Researcher: The target is the putative 2'-deoxynucleoside 5'-phosphate N-hydrolase 1 from Dictyoglomus sp. NZ13-RE01: MKIYFAGAIRGGRENQEIFERIIKFLKEKGLIVLTEHVGYKNVLEVESNFTPEEIYERDMRFLKECDLLIAEVSTPSLGVGYEIAKAEDMGKDIICFCKSNIPLSALILGNKNLKLYFYDSIEDIFNILDKYIRG

The starting antibody Fv is: VH: EVQLQQSGAELVRPGASVKLSCTASGFSITRHSMHWVKQRPEQGLEWIGRINLSRGDTRYAPKFQDKATITADTSSNTAYLQLSSLTSEDTAVYYCTRTSLTDEGDQMYWGQGTTLTVSS VL: DIQMTQTTSSLSASLGDRVTISCRASQDVFKWFNWYQQKPDGTVKLLIYYADNLASGVPSRFSGSGSGTDYSLTISNLEQEDIATYFCQQMFGATFTFGGGTKLEIK

Computed backbone of the complex, before any changes:
Amino acid sequence: MKIYFAGAIRGGRENQEIFERIIKFLKEKGLIVLTEHVGYKNVLEVESNFTPEEIYERDMRFLKECDLLIAEVSTPSLGVGYEIAKAEDMGKDIICFCKSNIPLSALILGNKNLKLYFYDSIEDIFNILDKYIRG
Amino acid sequence: EVQLQQSGAELVRPGASVKLSCTASGFSITRHSMHWVKQRPEQGLEWIGRINLSRGDTRYAPKFQDKATITADTSSNTAYLQLSSLTSEDTAVYYCTRTSLTDEGDQMYWGQGTTLTVSS
Amino acid sequence: DIQMTQTTSSLSASLGDRVTISCRASQDVFKWFNWYQQKPDGTVKLLIYYADNLASGVPSRFSGSGSGTDYSLTISNLEQEDIATYFCQQMFGATFTFGGGTKLEIK
């Protein structure tokens, strides 16, 4: 199973730590995470060698190849929103995680094609993913 | 069809400078970074640097920072590699490439190479 | 700079053999890692991108594997056209460095 993980790269250190832990969890379950770079501390520095067009081409290929999009949507991001919309148009399964009590766009909250979950801790995310991977 | 056409072989004297060219077709050098690679006879590949017109910067490997200058002309869709203060160590084949994070179409694109000979 | 080490500089094998070429990075490159083939005439082409993705038009007998610092290229059922030098490259660091190459010859 190939996973496309999406998260707001410009969301600061707390987000980076959450993304890294989710990606590690998925890899420990034997899943392929196409976008594992989203969890890197220095992803913006690494990508500075590439043009926006090169990054876009990579990400669209990964969306086409993935079986499942997992998005962390607590921090608003145009990129994450775009990726969710593209994955939906491609007919991909989509799981979204948002921290409890975070205001969320109506375009995410109101989209019944998304499996949206709210969490208080990383363990909540792991429990939900375990059920999905086993199910 | 993506193609990278490099300038012809060069024979130059030590201490001179040379400017090699790489003309792209099938894509714009304003949308994909252009890279230069050196290969001495019977040696491995060495990354020289790249120009990224989308971000407006150029980056070099440390050993080439005082040797190489990478420029571009968007109107002719051409990247250039200028090498200064030539020595026999600069005798090599020089490749231009469009390095991509993914394969699009037939392959990652490399130019045919330009042979530079530095001879007294 | 991230150093890329291909400890085997030359390798001889027979037609039909399974051949594995190794490459080690001096630090984790997180699969930002390619394999290239250079034919004797100097032509270079991409074989494997992101450590384990087969480039378009490359025969399925080629495969890539690895993560972290350790990566491998495998050729199953070696053919005459596979006579070439194989280079690894990392694209994670500030500069893109290549391995020293592994020259493959057929006995």

How does it sit?

Modeller: All structures and binding effects here are computed estimates, with nothing measured. Numbering runs sequentially along each chain, and antibody residues carry VH or VL. The Fv straddles the target's F50–T51 loop and its flanking helices. VH hydrogen-bonds to target S48 through T51 and lies against the helix bearing E54, E57 and R58. VL aromatics cover target Y40, V46 and F50.

Researcher: VH L101 packs against target F50, E54 and R58, while VH T99 grazes E54 and VH D103 grazes R61. Could VH T99→S + L101→A + D103→S boost binding?

Modeller: No, predicted binding falls sharply, and no reliable pose emerges. Alanine probably leaves a gap where leucine covers the F50 ring, though all three side chains shrink together.

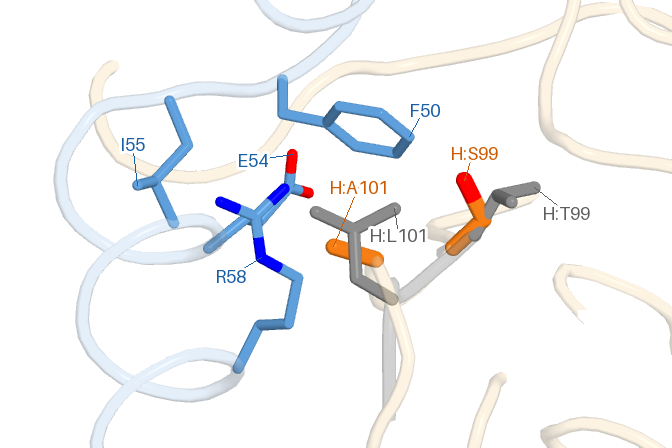
VH L101→A and T99→S near target F50, E54 and R58, with old side chains gray, new ones orange and target residues blue. In every panel, a dashed line is a polar contact in that particular model; the text counts only contacts that most of the models share.

Researcher: VH R31 contacts target T51 and E53, VH S33 hydrogen-bonds to E54, and VL N53 brushes E65. Does VH R31→K + VH S33→K + VL N53→L bring stronger binding?

Modeller: No, modelled binding weakens greatly, leaving the placement uncertain. Lysine could complement E54's charge, but may be too long for the serine's space.

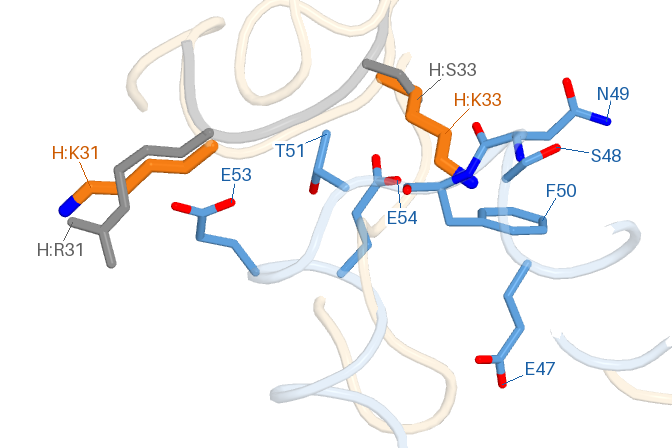
VH S33→K and R31→K, overlaid on the parent pose, near target T51, E53 and E54.

Researcher: VH R55 rests on target S48 and bonds to the F50 backbone, while VH L101 covers F50's side chain. Is VH R55→G + L101→K a poorer binder?

Modeller: Yes, a far poorer one is predicted, with no dependable pose. Glycine removes a hydrogen-bond donor, and lysine brings positive charge near target R58. Either could hurt.

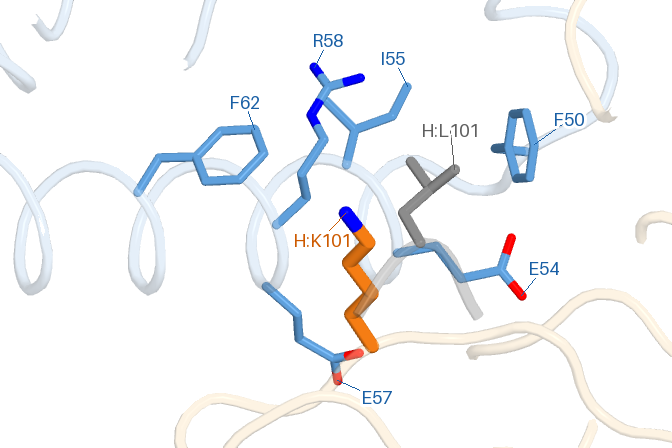
VH L101→K, overlaid on the parent pose, near target F50, E54 and R58.

Researcher: I can only afford predicted improvements. VH S33 bonds to target E54, VH N52 bonds to the F50 backbone and touches T51, and VH D103 skims R61. Does VH S33→Y + N52→L + D103→W qualify?

Modeller: It doesn't; expected binding drops steeply and the pose is unresolved. Leucine cannot replace asparagine's side-chain hydrogen bond, and the two large rings may crowd the interface.

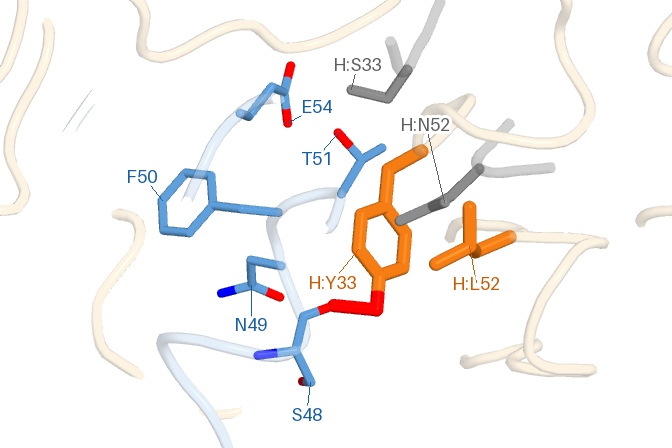
VH S33→Y and N52→L near target F50, T51 and E54.

Researcher: VH N52 holds the target F50 backbone, and VH R59 hydrogen-bonds to S48 and N49. Is VH N52→T + R59→Q predicted to improve on the parent sequence?

Modeller: No, it is a large step backward, without a trustworthy pose. Both replacements are polar but shorter, so they may not reach their partners.

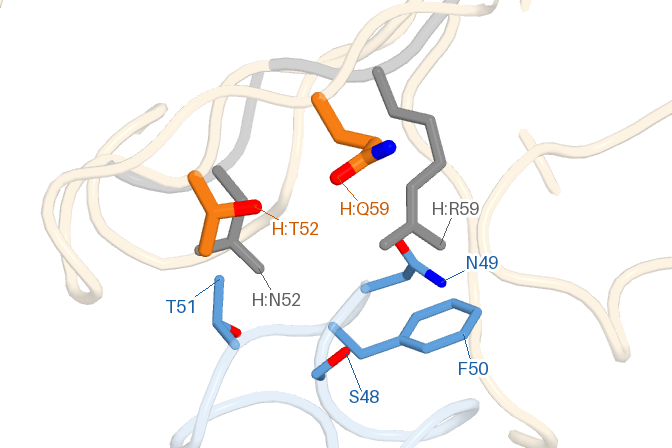
VH N52→T and R59→Q near target S48, N49 and F50.

Researcher: VL F92 packs against target Y40 and V46, and VH N52 meets F50 and T51. What happens with VH N52→H + VL F92→Y?

Modeller: Predicted binding goes down, again with no settled pose. Histidine can donate a hydrogen bond, but its ring may fit poorly where asparagine sits. The tyrosine's share is unknown.

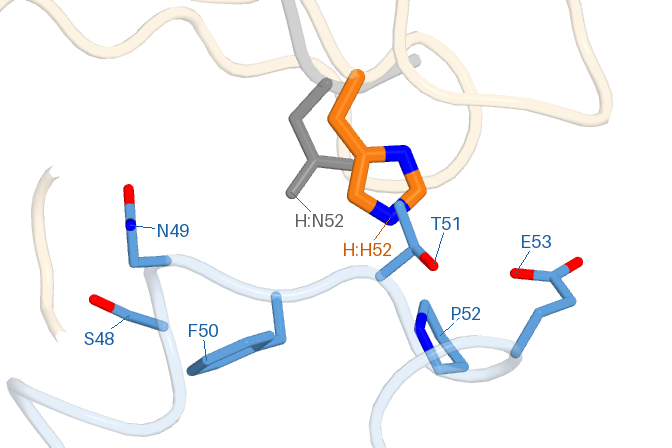
VH N52→H near target F50 and T51.

Researcher: VH R31 bonds through its backbone to target T51 and leans on E53. VL T95 has no lasting target contact. Could VH R31→K + VL T95→R boost binding?

Modeller: Yes, predicted binding rises greatly, and this becomes the parent sequence. VH K31 keeps both contacts, and VL R95 makes no stable one. Target E54 gains hydrogen bonds from VH H32 and the VH L101 backbone, and VH N52 bonds to the S48 backbone. Backbone bonds from VH S33 to E54 and VL F30 to Y40 disappear, as does VL W32's packing on H37. The Fv seems to settle differently, but the contacts don't reveal which mutation is responsible.

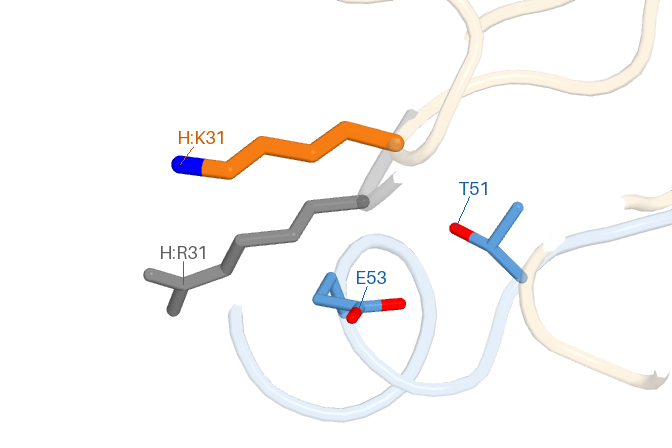
VH R31→K near target T51 and E53.

Researcher: VH H32 packs against and bonds to target E54. VL W32 bonds to Y40 and covers Y40, V46 and F50. Does VH H32→Y + VL W32→F bind more strongly?

Modeller: No, modelled binding weakens. The tyrosine still touches E54 but bonds to E57 instead. The phenylalanine touches only H37 and V46. Losing tryptophan's broad ring and NH donor plausibly matters, as may the rearranged bonds around E54.

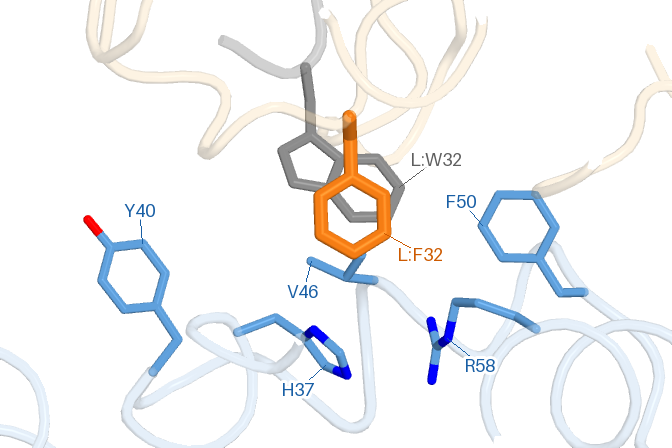
VL W32→F near target H37, Y40, V46 and F50.

Researcher: VH S33 now bonds to the target N49 backbone. Neither VH E104 nor VL K31 makes a persistent contact. Is VH S33→P + VH E104→P + VL K31→N a poorer binder?

Modeller: No, it is predicted to bind better and becomes the parent sequence. VH P33 packs against target F50 and T51, and VH K31 gains a salt bridge to E57. Compact proline may fit where lysine and tyrosine seemed too large. The other two new residues stay clear of the target but could contribute indirectly.

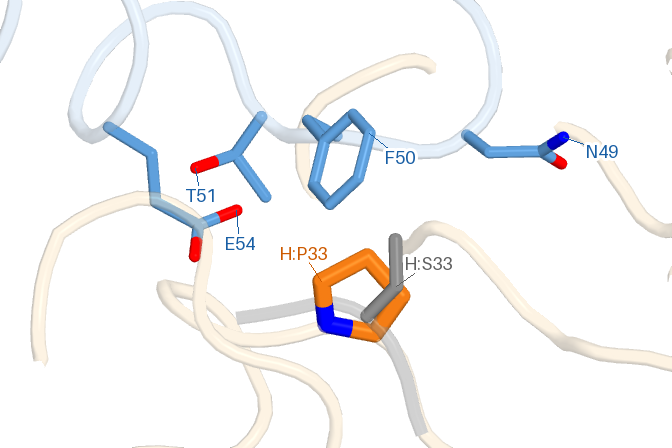
VH S33→P near target N49, F50 and T51.

Researcher: VH R50 bonds to target N49 and the S48 backbone. VH R55 bonds to the E47 and F50 backbones and touches S48 and P52. Does VH R50→Y + R55→W earn a place in my budget?

Modeller: It doesn't; predicted binding falls a long way. Tyrosine keeps the S48 bond but merely packs against N49, while tryptophan keeps F50 and P52 but loses E47 and S48. The VL A94 bond to N49 and VH P33 packing on F50 also go. Arginine's multiple donors probably suit this oxygen-rich stretch better.

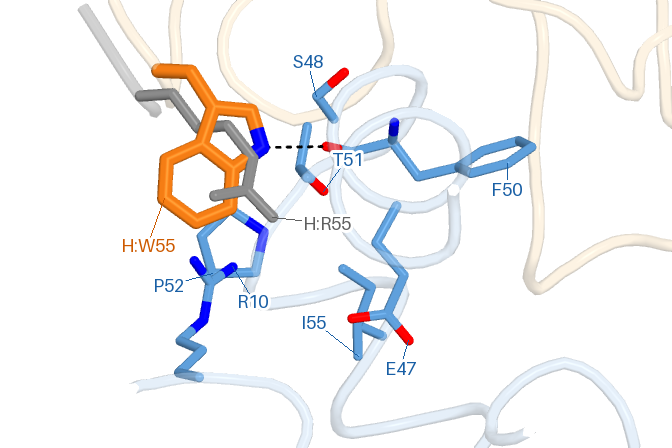
VH R55→W near target E47, S48, F50 and P52.

Researcher: VH R59 bonds to target S48 and N49, while VH T99 only brushes N49, F50 and E54. Would VH R59→T + T99→L be an improvement?

Modeller: No, it is a major predicted setback, with no convincing pose. Threonine probably cannot span the arginine's distance, and leucine may crowd F50.

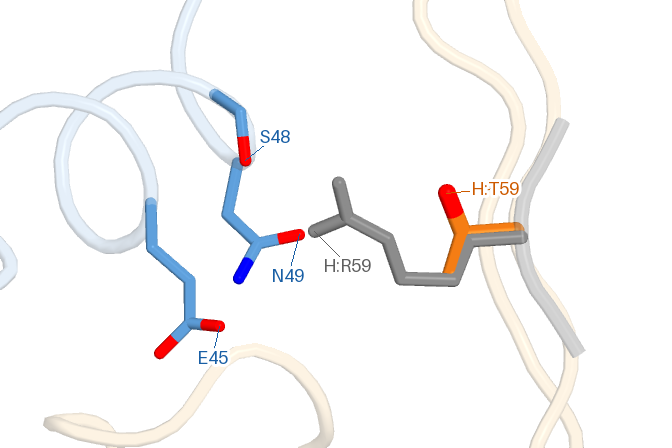
VH R59→T, overlaid on the parent pose, near target S48 and N49.

Researcher: VL W32 covers target Y40, V46 and F50, VL M91 touches F50, and the VL G93 backbone bonds to N49. What happens with VL W32→F + M91→L + G93→S?

Modeller: Expected binding goes down sharply. Leucine still meets F50, but phenylalanine touches only H37 and serine loses the N49 bond. Despite some new packing elsewhere, VH loses its links from K31 to target T51 and E57 and from H32 to E54, suggesting the whole Fv shifts.

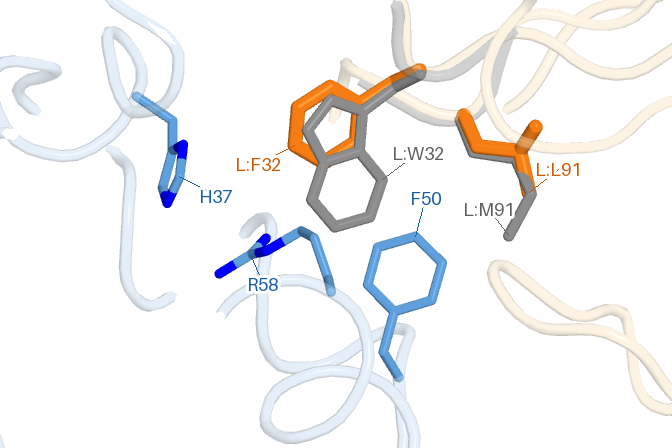
VL W32→F and M91→L, with the parent overlaid on the new pose, near target H37, F50 and R58.

Researcher: VH H32 bonds to target E54, VH S54 rests on T51, and VH R59 bonds to S48 and N49. Could VH H32→K + S54→M + R59→Y boost binding?

Modeller: No, predicted binding is much reduced and the placement unclear. Two hydrogen-bonding side chains change at once, and methionine adds bulk beside T51, so the cause is ambiguous.

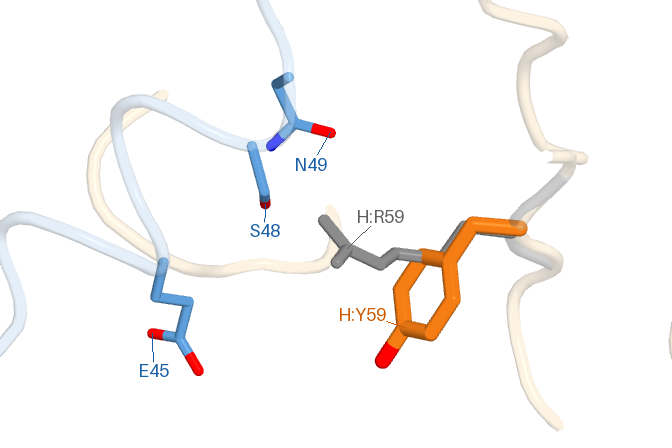
VH R59→Y, overlaid on the parent pose, near target S48 and N49.

Researcher: VH S54 packs against target T51, and VH S100 grazes F50 and E54. Does VH S54→F + S100→E give stronger binding?

Modeller: No, modelled binding is far weaker. Phenylalanine adds contact with P52, but VH R55 loses its own. VH K31's bridge to E57 and VH T102's packing on E54 also vanish. The ring may displace the arginine, and the new glutamate may repel target E54.

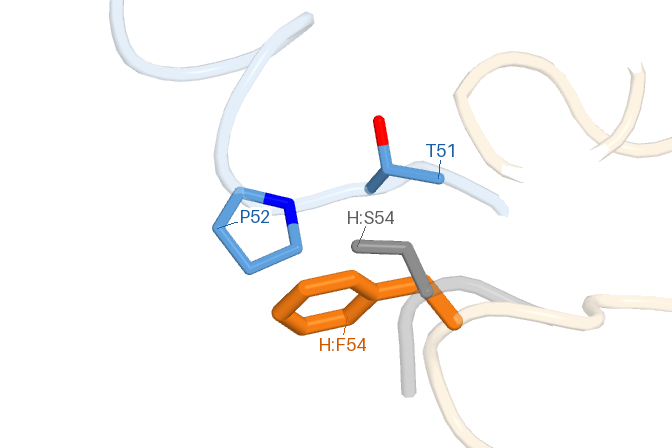
VH S54→F near target T51 and P52.

Researcher: VH R55 bonds to the target E47 and F50 backbones. VL F30 touches Y40, and VL F92 touches Y40, N42 and V46. Is VH R55→I + VL F30→Y + VL F92→Y a poorer binder?

Modeller: Yes, it is predicted to be poorer. Both tyrosines preserve the existing contacts, whereas isoleucine only packs against P52. The missing arginine hydrogen bonds are the likeliest cause.

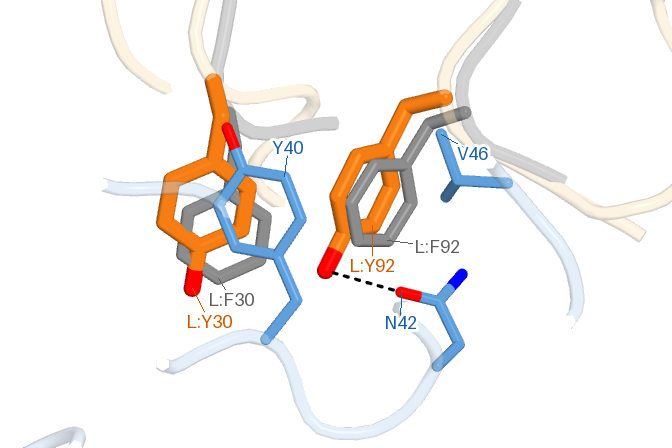
VL F92→Y and F30→Y near target Y40, N42 and V46.

Researcher: VH R59 bonds to target S48 and N49, VH L101 packs against F50, E54, I55 and R58, and VH T102 touches E54. Does VH R59→S + L101→E + T102→H qualify for my budget?

Modeller: It doesn't; predicted binding drops heavily, and no pose is credible. Glutamate puts an acid beside target E54 and a hydrophobic patch, while serine likely falls short of S48 and N49.

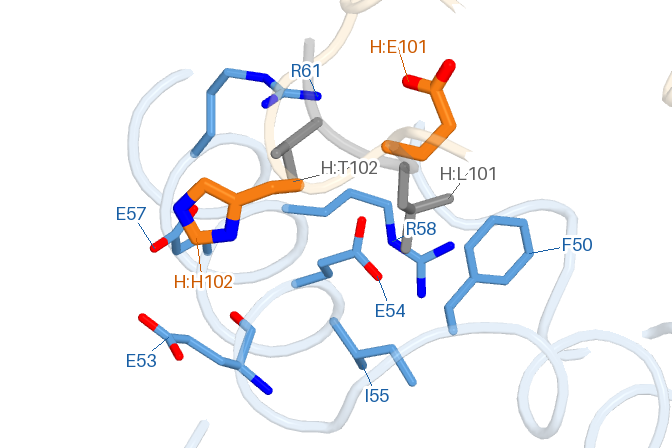
VH L101→E and T102→H, overlaid on the parent pose, near target F50, E54, I55 and R58.

Researcher: Which design comes out best?

Modeller: The one carrying VH R31→K + S33→P + E104→P and VL K31→N + T95→R. It is predicted to bind far better than the start, with a confidently modelled interface.

Its sequence is: VH: EVQLQQSGAELVRPGASVKLSCTASGFSITKHPMHWVKQRPEQGLEWIGRINLSRGDTRYAPKFQDKATITADTSSNTAYLQLSSLTSEDTAVYYCTRTSLTDPGDQMYWGQGTTLTVSS VL: DIQMTQTTSSLSASLGDRVTISCRASQDVFNWFNWYQQKPDGTVKLLIYYADNLASGVPSRFSGSGSGTDYSLTISNLEQEDIATYFCQQMFGARFTFGGGTKLEIK

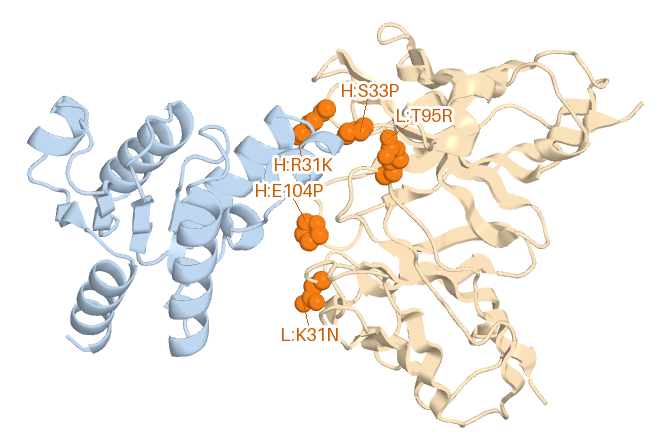
The final complex, target pale blue and Fv pale orange, with side chains changed from the start as orange spheres.

Researcher: What does this target want from a binder?

Modeller: The predictions favor hydrophobic cover for target F50 from VH L101, a compact VH P33, and VL W32 and M91. Target Y40 and V46 suit aromatics, with VL F30 covering the first and VL W32 and F92 both.

Target E47 through F50 call for hydrogen-bond donors with the right reach: arginines at VH 50, 55 and 59, asparagine at VH 52, and the VL G93 and A94 backbone. The acidic helix favors VH K31 beside E53 and E57, and VH H32 beside E54.

They disfavor replacing those donors, shrinking VL W32, shrinking or charging VH L101, adding bulk at VH 33 or 54, and placing acids near target E54. Every design combines mutations, so each single-position preference remains an inference.